The target is an SCP domain-containing protein from Kouleothrix.

Target sequence: MAGAQNTAALHHVYVPLAQASTPAPSPEQQVLALINQARRDNGCNVDLVMSDKLTNAAYGHSRDMALNNYFSHTGSDGSTMITRVQAQGYSFSWLAENIAAGYSTPKDAVDGWMNSSGHRANILNCNLRETGIGYYYQGDDQPNVHLDGGSMGGPYGYYWTQDFGTP

Starting binder sequence: MSLRERIERLARELQREVRELVERFERKNKGKKKKRKKIRIMISFDVPGEPDPVNIELEFPEELLPEVVKLLKAFEERYRKAVEEAQ

The predicted pose of the binder on its target:
């Protein structure tokens, strides 16, 4: 989760990227398009397809992090990415998750993930077939966001979760 | 030992525990010829102060998913404790 750590605790102040000049699709649709382009650019010619079940899990996690003022793969209820997608009824042979916070645009979030070896590896894993993307913006995000290990970060405002799966 | 090395050690232990579960499961099911669905999970755990996380891939028969979830939750607790102690 280098994107998450770089964004939350140690990543420098946000550097804005150029936004599209026309009305953009949803943040989630933009992340999907950017992710699939990155996969194609790196030799994976299999586009990820959105799954409602993975999206429900991802959105719920992004919302949970924002509302309960923490940043972690572990949910406020002790859930893991596995138990969250199971709760949506998603059966899988592959599963992965990327999270990020503090990026105000889809491009910045995707760039952050692509600059982290583990997050990048999830994106480029050509055995993954489906994805769900959860974007949650909390304009009044609180300071002292709880990070793994007890340190504090934020406020971040913007929370991103991408779950990847293969049935 | 650095924090990264501690987290890597925890990751190797998790992988070993899962392998041991798989080996026991396969011994109990020796002689059955049906292929079983395998689950693969890719998990990344941050190392505070470093750009690259520790990456873990787990592979196991689908039937072991509840036990692997228990091992993963225990690992996550140990991971959080290791990060806390390094502060």
């Amino acid at each position: 989760m280098a994107g998450a750590q770089n964004t939350a605790a140690l990543h420098h102040v946000y550097v804005p990227l150029a936004q599209a000049s026309t009305p953009a699709p949803s943040p989630e649709q933009q992340v999907l398009a950017l992710i699939n382009q990155a996969r194609r650019d790196n030799g994976c010619n299999v586009d990820l397809v959105m799954s409602d079940k993975l999206t429900n899990a991802a959105y719920g996690h992004s919302r949970d992090m924002a509302l309960n003022n923490y940043f972690s793969h572990t949910g406020s209820d002790g859930s893991t990415m596995i138990t969250r997608v199971q709760a949506q009824g998603y059966s899988f042979s592959w599963l992965a998750e990327n999270i990020a916070a503090g990026y105000s645009t889809p491009k910045d979030a995707v760039d952050g993930w692509m600059n982290s070896s583990g997050h990048r590896a999830n994106i480029l894993n050509c055995n993954l077939r489906e994805t769900g993307i959860g974007y949650y913006y909390q304009g009044d995000d609180q300071p002292n966001v709880h990070l793994d290990g007890g340190s504090m970060g934020g406020p971040y405002g913007y929370y991103w979760t991408q779950d990847f799966g293969t049935p | 030992m650095s924090l990264r090395e501690r987290i890597e050690r925890l990751a190797r232990e998790l992988q070993r525990e899962v392998r041991e579960l798989v080996e026991r499961f396969e011994r109990k099911n020796k002689g059955k010829k049906k292929k079983r669905k395998k689950i693969r999970i890719m998990i990344s755990f941050d190392v505070p102060g470093e750009p690259d996380p520790v990456n873990i891939e787990l592979e196991f028969p689908e039937e072991l998913l509840p036990e692997v979830v228990k091992l993963l939750k225990a690992f996550e607790e140990r991971y959080r404790k290791a990060v806390e102690e390094a502060q």

All structures and binding effects described here are inferred by computation rather than observed in experiments.

## Step 1: D52E

Q: Is the D52E variant's predicted binding stronger or weaker than the starting design's?

A: Stronger. This binder loop residue hydrogen-bonds to target S117 both before and after, while binder Q87 loses its bond to the backbone of target G149. The longer glutamate may reach the serine more comfortably, though the contacts do not explain the gain. This variant becomes the incumbent, the best design so far.

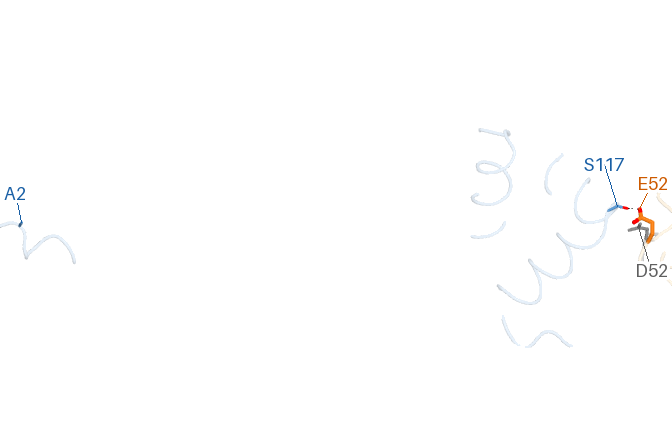
D52E near target S117, with the old side chain gray, the new one orange and target residues blue. Dashes in these pictures mark polar contacts in a single prediction; the discussion ignores those that don't recur across predictions.

## Step 2: R9E and N55R

Q: Is predicted binding better after R9E and N55R, or not?

A: Yes, far better. In the binder's second strand, N55 only grazes target S117 and G118. The longer arginine hydrogen-bonds to target N122 and the G118 backbone and lies against A121. Position 9, in the first helix, makes no lasting target contact either way, so R55 is the likelier cause. Both edits carry forward.

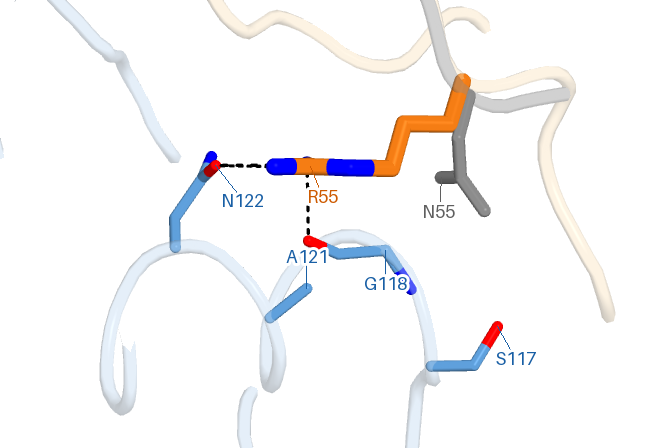
N55R beside target S117, G118, A121 and N122.

## Step 3: R40Q and L65G

Q: Would ordering R40Q with L65G give me a better predicted binder than the incumbent?

A: No, a much worse one. Q40, in the binder's first strand, keeps the backbone bonds to target S93 and L95 and the contact with W94. In the second helix, G65 gives up leucine's contacts with target I82 and F92. Uncovering that hydrophobic patch, and perhaps loosening the helix, probably accounts for the drop.

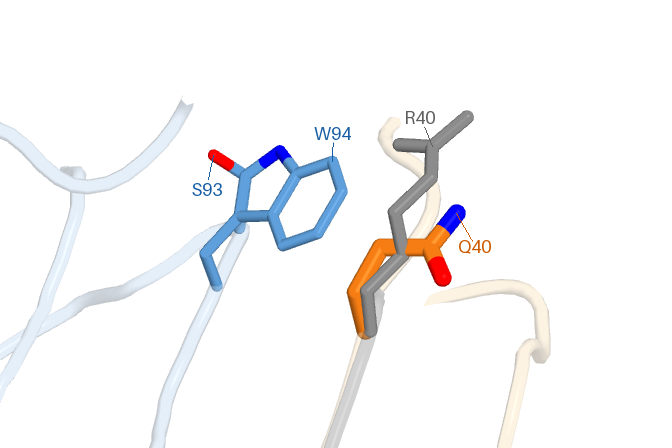
R40Q beside target S93 and W94.

## Step 4: F45Y, P53E and L72A

Q: With F45Y, P53E and L72A, is the binder expected to be worse than the incumbent?

A: Yes, worse. The binder's loop residue E53 gains hydrogen bonds to target S116, H119 and the G118 backbone. However, Y45 in the first strand loses a faint touch on target H73, and A72 in the second helix no longer reaches target T80. Binder I41 and I43 also lose contacts, so poorer packing may outweigh the new bonds.

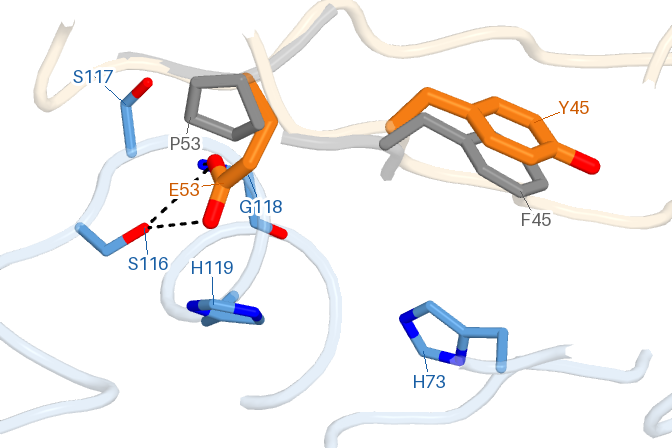
P53E and F45Y with target H73 and S116 through H119.

## Step 5: K38R, M42L and Y79N

Q: Do K38R, M42L and Y79N make predicted binding stronger or weaker?

A: Weaker. In the binder's first strand, R38 still only brushes target S93, and L42 keeps methionine's contacts with target W94, L95 and A96. The visible loss is in the second helix, where Y79 rests against target D148 and the smaller asparagine does not. That is a plausible cause, though it is not tested alone.

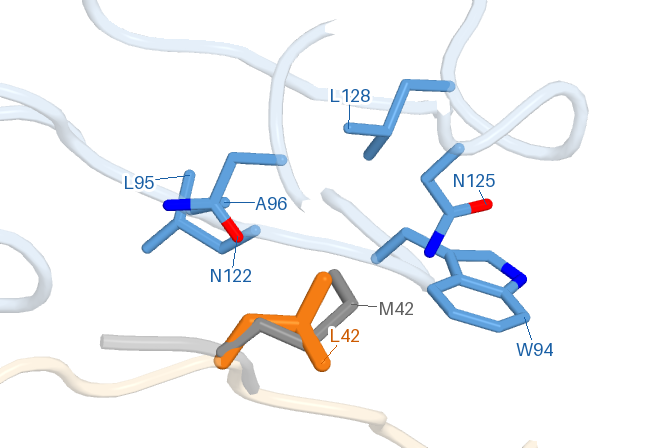
M42L near target W94, L95 and A96.

## Step 6: K37E, L65I and Y79W

Q: Does modelled binding improve after K37E, L65I and Y79W?

A: No, it is far worse. The binder's loop residue K37 hydrogen-bonds to the backbone of target F92 and touches S93. Glutamate cannot donate that bond and loses both contacts. I65, branched closer to the backbone than leucine, only skims target I82, Q86 and F92, while W79 preserves the contact with target D148. The losses around F92 are the likely problem.

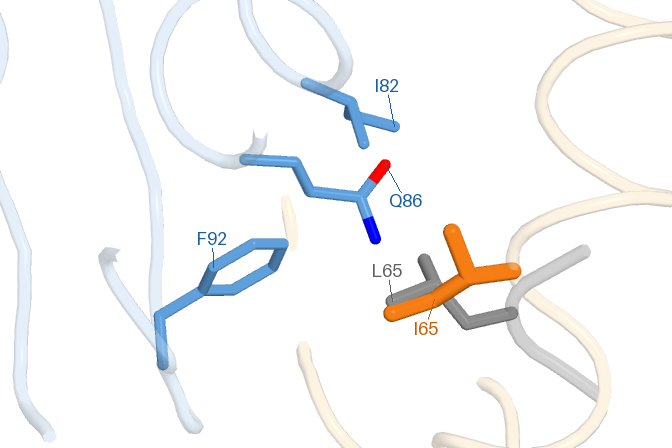
L65I facing target I82, Q86 and F92.

## Step 7: E76M

Q: If I order E76M, can I expect a better binder than the incumbent?

A: No, a worse one is predicted. E76, in the binder's second helix, hydrogen-bonds to target T74. Methionine touches the threonine but cannot replace that bond, which suggests this site prefers a polar partner. Binder I41 and I43 also lose contact with target L95 and H73, respectively.

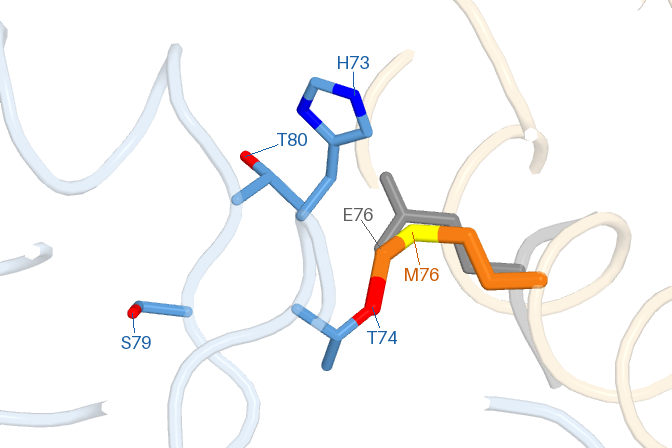
E76M near target H73, T74, S79 and T80.

## Step 8: E76A

Q: Is the binder predicted to be worse after E76A than the incumbent is?

A: Yes, much worse. Alanine is too short to keep any hold on target T74, and the binder's first strand loses contacts with target H73 and M81. Read alongside methionine, this suggests that reaching T74 helps and hydrogen-bonding to it helps more.

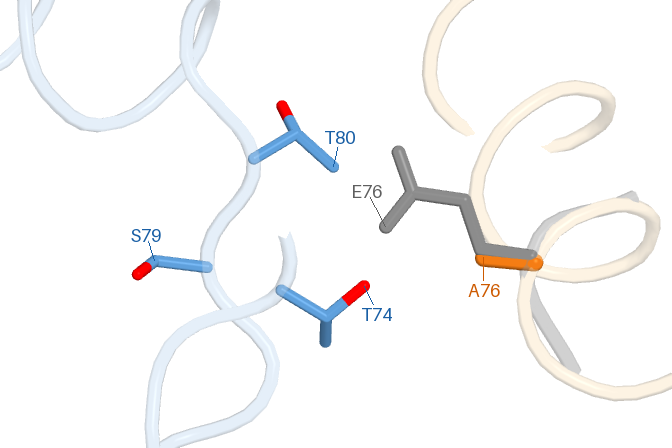
E76A near target T74, S79 and T80.

## Step 9: K38E and I41V

Q: Which word fits predicted binding with K38E and I41V: stronger or weaker?

A: Weaker. I41, in the binder's first strand, nestles among target M81, I82, F92 and L95. Valine, a carbon smaller, keeps only I82. Binder position 38 brushes target S93 as before, so an underfilled hydrophobic pocket is the simplest explanation, although the charge reversal could contribute.

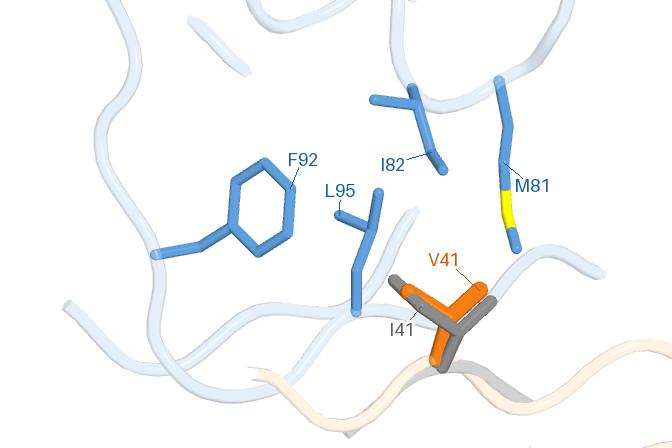
I41V among target M81, I82, F92 and L95.

## Step 10: K37Y and K73H

Q: Is binding predicted to be better after K37Y and K73H, or not?

A: No, far worse. In the incumbent, K37 bonds to the backbone of target F92, and K73, in the second helix, lies against target T80. Rigid rings may be poor substitutes for these flexible lysines, but the variant cannot be placed reliably on the target, so its contacts are unknown.

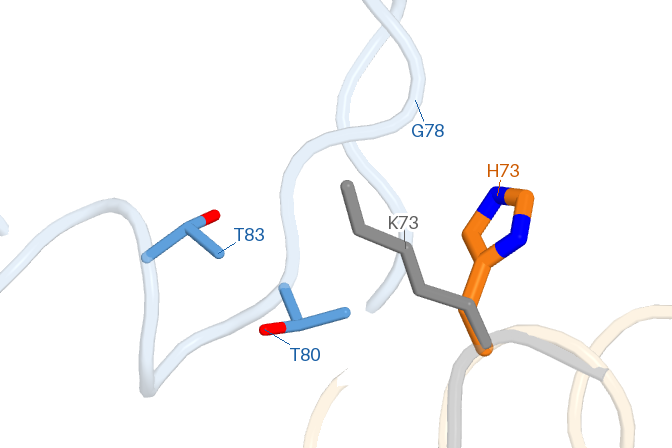
K73H with target G78, T80 and T83.

## Step 11: K37R, P53N and E84Q

Q: Would ordering K37R, P53N and E84Q together get me a better predicted binder?

A: No, a worse one. Binder N53 gains a hydrogen bond to target S116, and Q84, in the second helix, stays against target G149. R37 loses lysine's contacts with target F92 and S93 despite keeping its charge, hinting that shape matters there. The first strand also loses contacts with target H73 and M81.

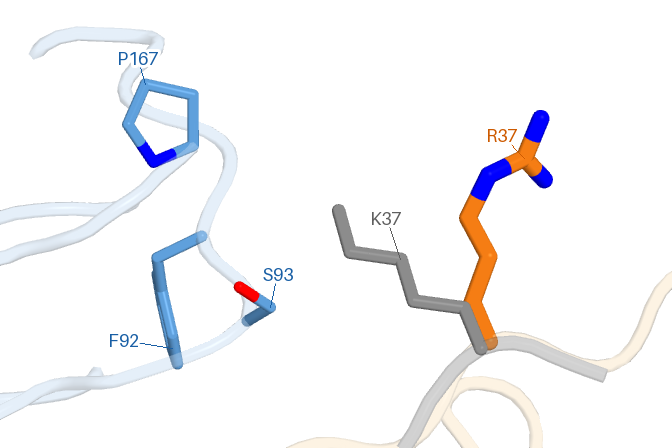
K37R near target F92, S93 and P167.

## Step 12: I41Q

Q: Does I41Q leave the binder worse than the incumbent in the prediction?

A: Yes, far worse, and its position on the target becomes uncertain. Isoleucine fills the pocket formed by target M81, I82, F92 and L95. A polar amide would probably be costly to bury there, though no dependable contacts are available to confirm this.

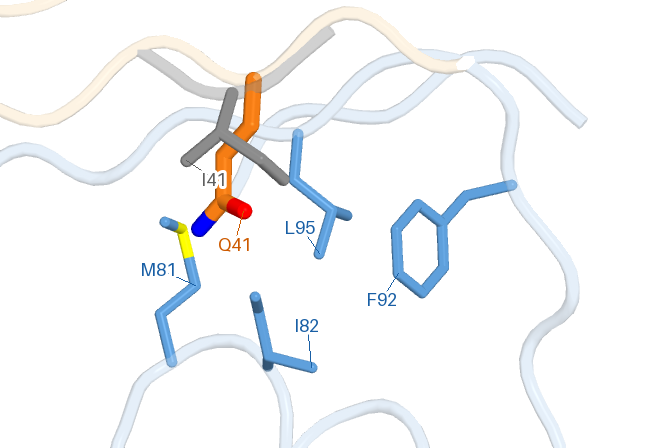
I41Q with target M81, I82, F92 and L95.

## Step 13: R55N

Q: Is the R55N variant's computed binding stronger or weaker?

A: Much weaker. Restoring asparagine removes the hydrogen bonds to target G118 and N122 and the contact with A121, leaving only glancing contacts with S117 and G118. Because binder E9 stays in place, this reversal supports crediting arginine for the gain in step 2.

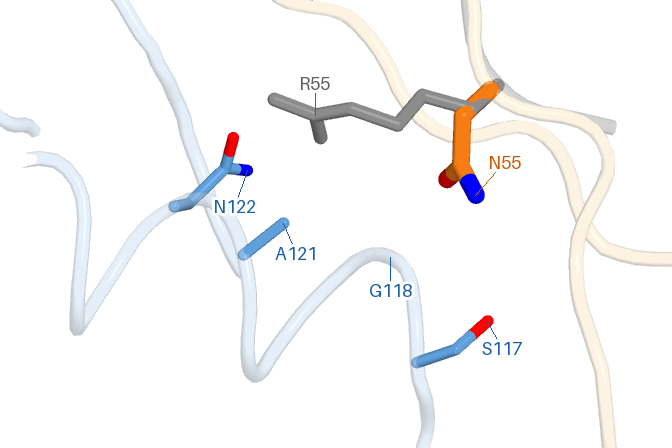
R55N beside target S117, G118, A121 and N122.

## Step 14: P51E, V69T and R80E

Q: Is predicted binding better after P51E, V69T and R80E?

A: Yes, better. In the binder's second helix, R80 hydrogen-bonds to target T74, whereas E80 bonds to target S72. T69, similar in shape to valine, keeps the contact with target I82, and loop residue E51 lightly touches target S116. Binder K73 gains a bond to the backbone of target G78, and S44 meets target G118, although L72 leaves target T80. The new polar contacts may help, but no edit can be credited alone. All three enter the new incumbent.

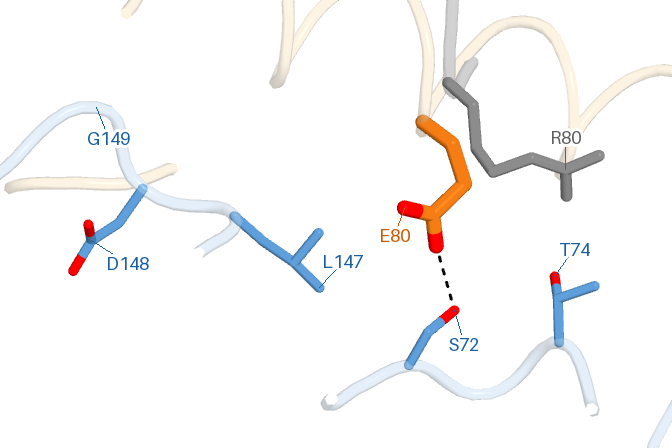
R80E near target S72, T74 and D148.

## Step 15: I43M, G49P and E80P

Q: Would an order for I43M, G49P and E80P bring a better predicted binder than I have now?

A: No, a much worse one. In the binder's first strand, M43 keeps target M81 but loses H73. P80 gives up the bond to target S72 and only grazes D148 and G149. Loop position 49 has no lasting target contact either way. Beyond these losses, the prolines may distort the binder's helix and loop.

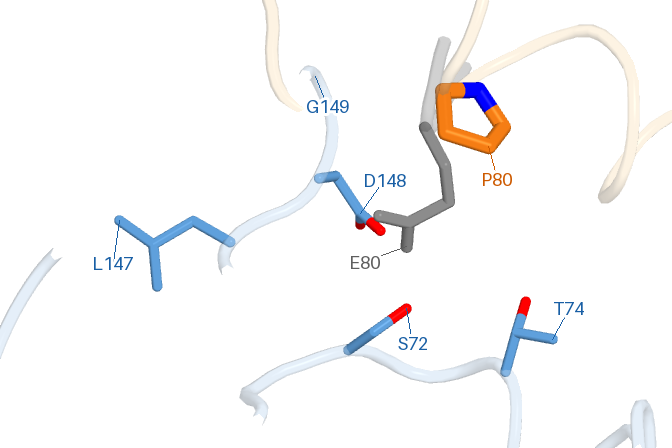
E80P near target S72, D148 and G149.

## Step 16: R55M

Q: Is the R55M binder expected to be worse than the incumbent?

A: Yes, far worse. Methionine touches target G118 but loses A121 and arginine's hydrogen bonds to G118 and N122. The binder's first strand sheds contacts too. Since asparagine is polar but short and methionine long but nonpolar, the site appears to need both reach and hydrogen-bond donors.

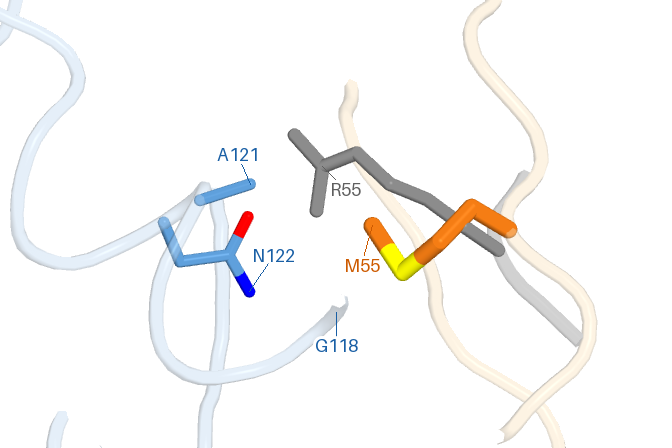
R55M beside target G118, A121 and N122.

## Step 17: I43Q and P53Y

Q: With I43Q and P53Y, is modelled binding stronger or weaker?

A: Weaker. Binder Q43 stays against target M81 and replaces isoleucine's nonpolar contact with H73 by a hydrogen bond. Y53 rests on target H119, whereas proline only skims S116 through G118. The contacts do not explain the decline, though burying an amide or losing proline's rigidity could play a part.

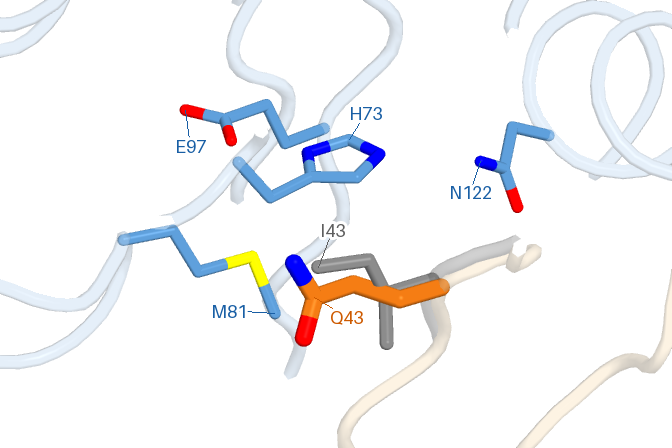
I43Q near target H73 and M81.

## Step 18: L72F

Q: Is predicted binding better after L72F, or not?

A: Not better; it is about the same. Binder L72 only brushes target I82, while the larger phenylalanine settles against both I82 and T80. Perhaps offsetting that, binder K37 loses its bond to target F92, I41 loses target M81, and S44 loses target G118. The incumbent stays.

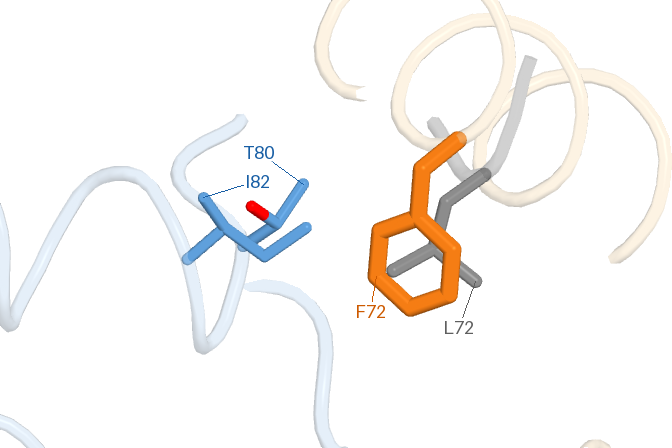
L72F beside target T80 and I82.

## What the predictions favor

The best design comes from step 14 and carries R9E, P51E, D52E, N55R, V69T and R80E. It is predicted to bind far better than the start, with a confidently modelled interface.

Final binder sequence: MSLRERIEELARELQREVRELVERFERKNKGKKKKRKKIRIMISFDVPGEEEPVRIELEFPEELLPEVTKLLKAFEERYEKAVEEAQ

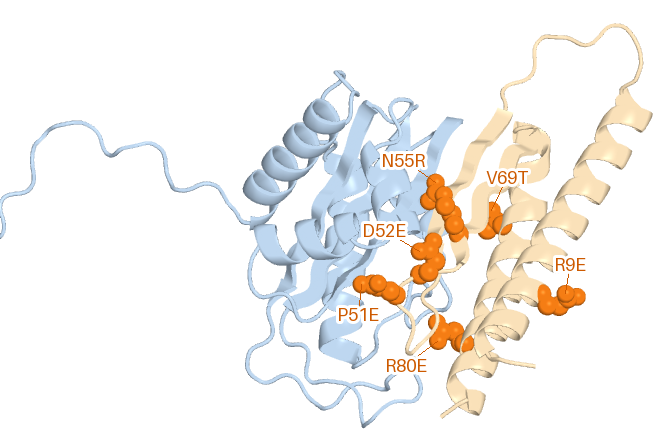
The final complex, with the target pale blue, the binder pale orange and side chains that differ from the start as orange spheres.

The predictions favor a binder strand that pairs through the backbones of R40 and M42 with target S93, L95 and E97. Beside it, the target's hydrophobic patch of M81, I82, F92 and L95 wants well-fitted nonpolar side chains, above all binder I41, probably supported by I43 and L65.

Around that core, they favor long polar side chains: binder R55 for target G118 and N122, E76 for target T74, and E52 for target S117. Binder K37, reaching the backbone of target F92, and E80, reaching target S72, also look useful, though neither is tested alone.

The predictions argue against shrinking position 41 or making it polar, removing reach or hydrogen bonding at 55 and 76, and, more tentatively, placing glycine or proline in the second helix. Extra contacts at 53 or 72 bring no net predicted gain in the variants tried.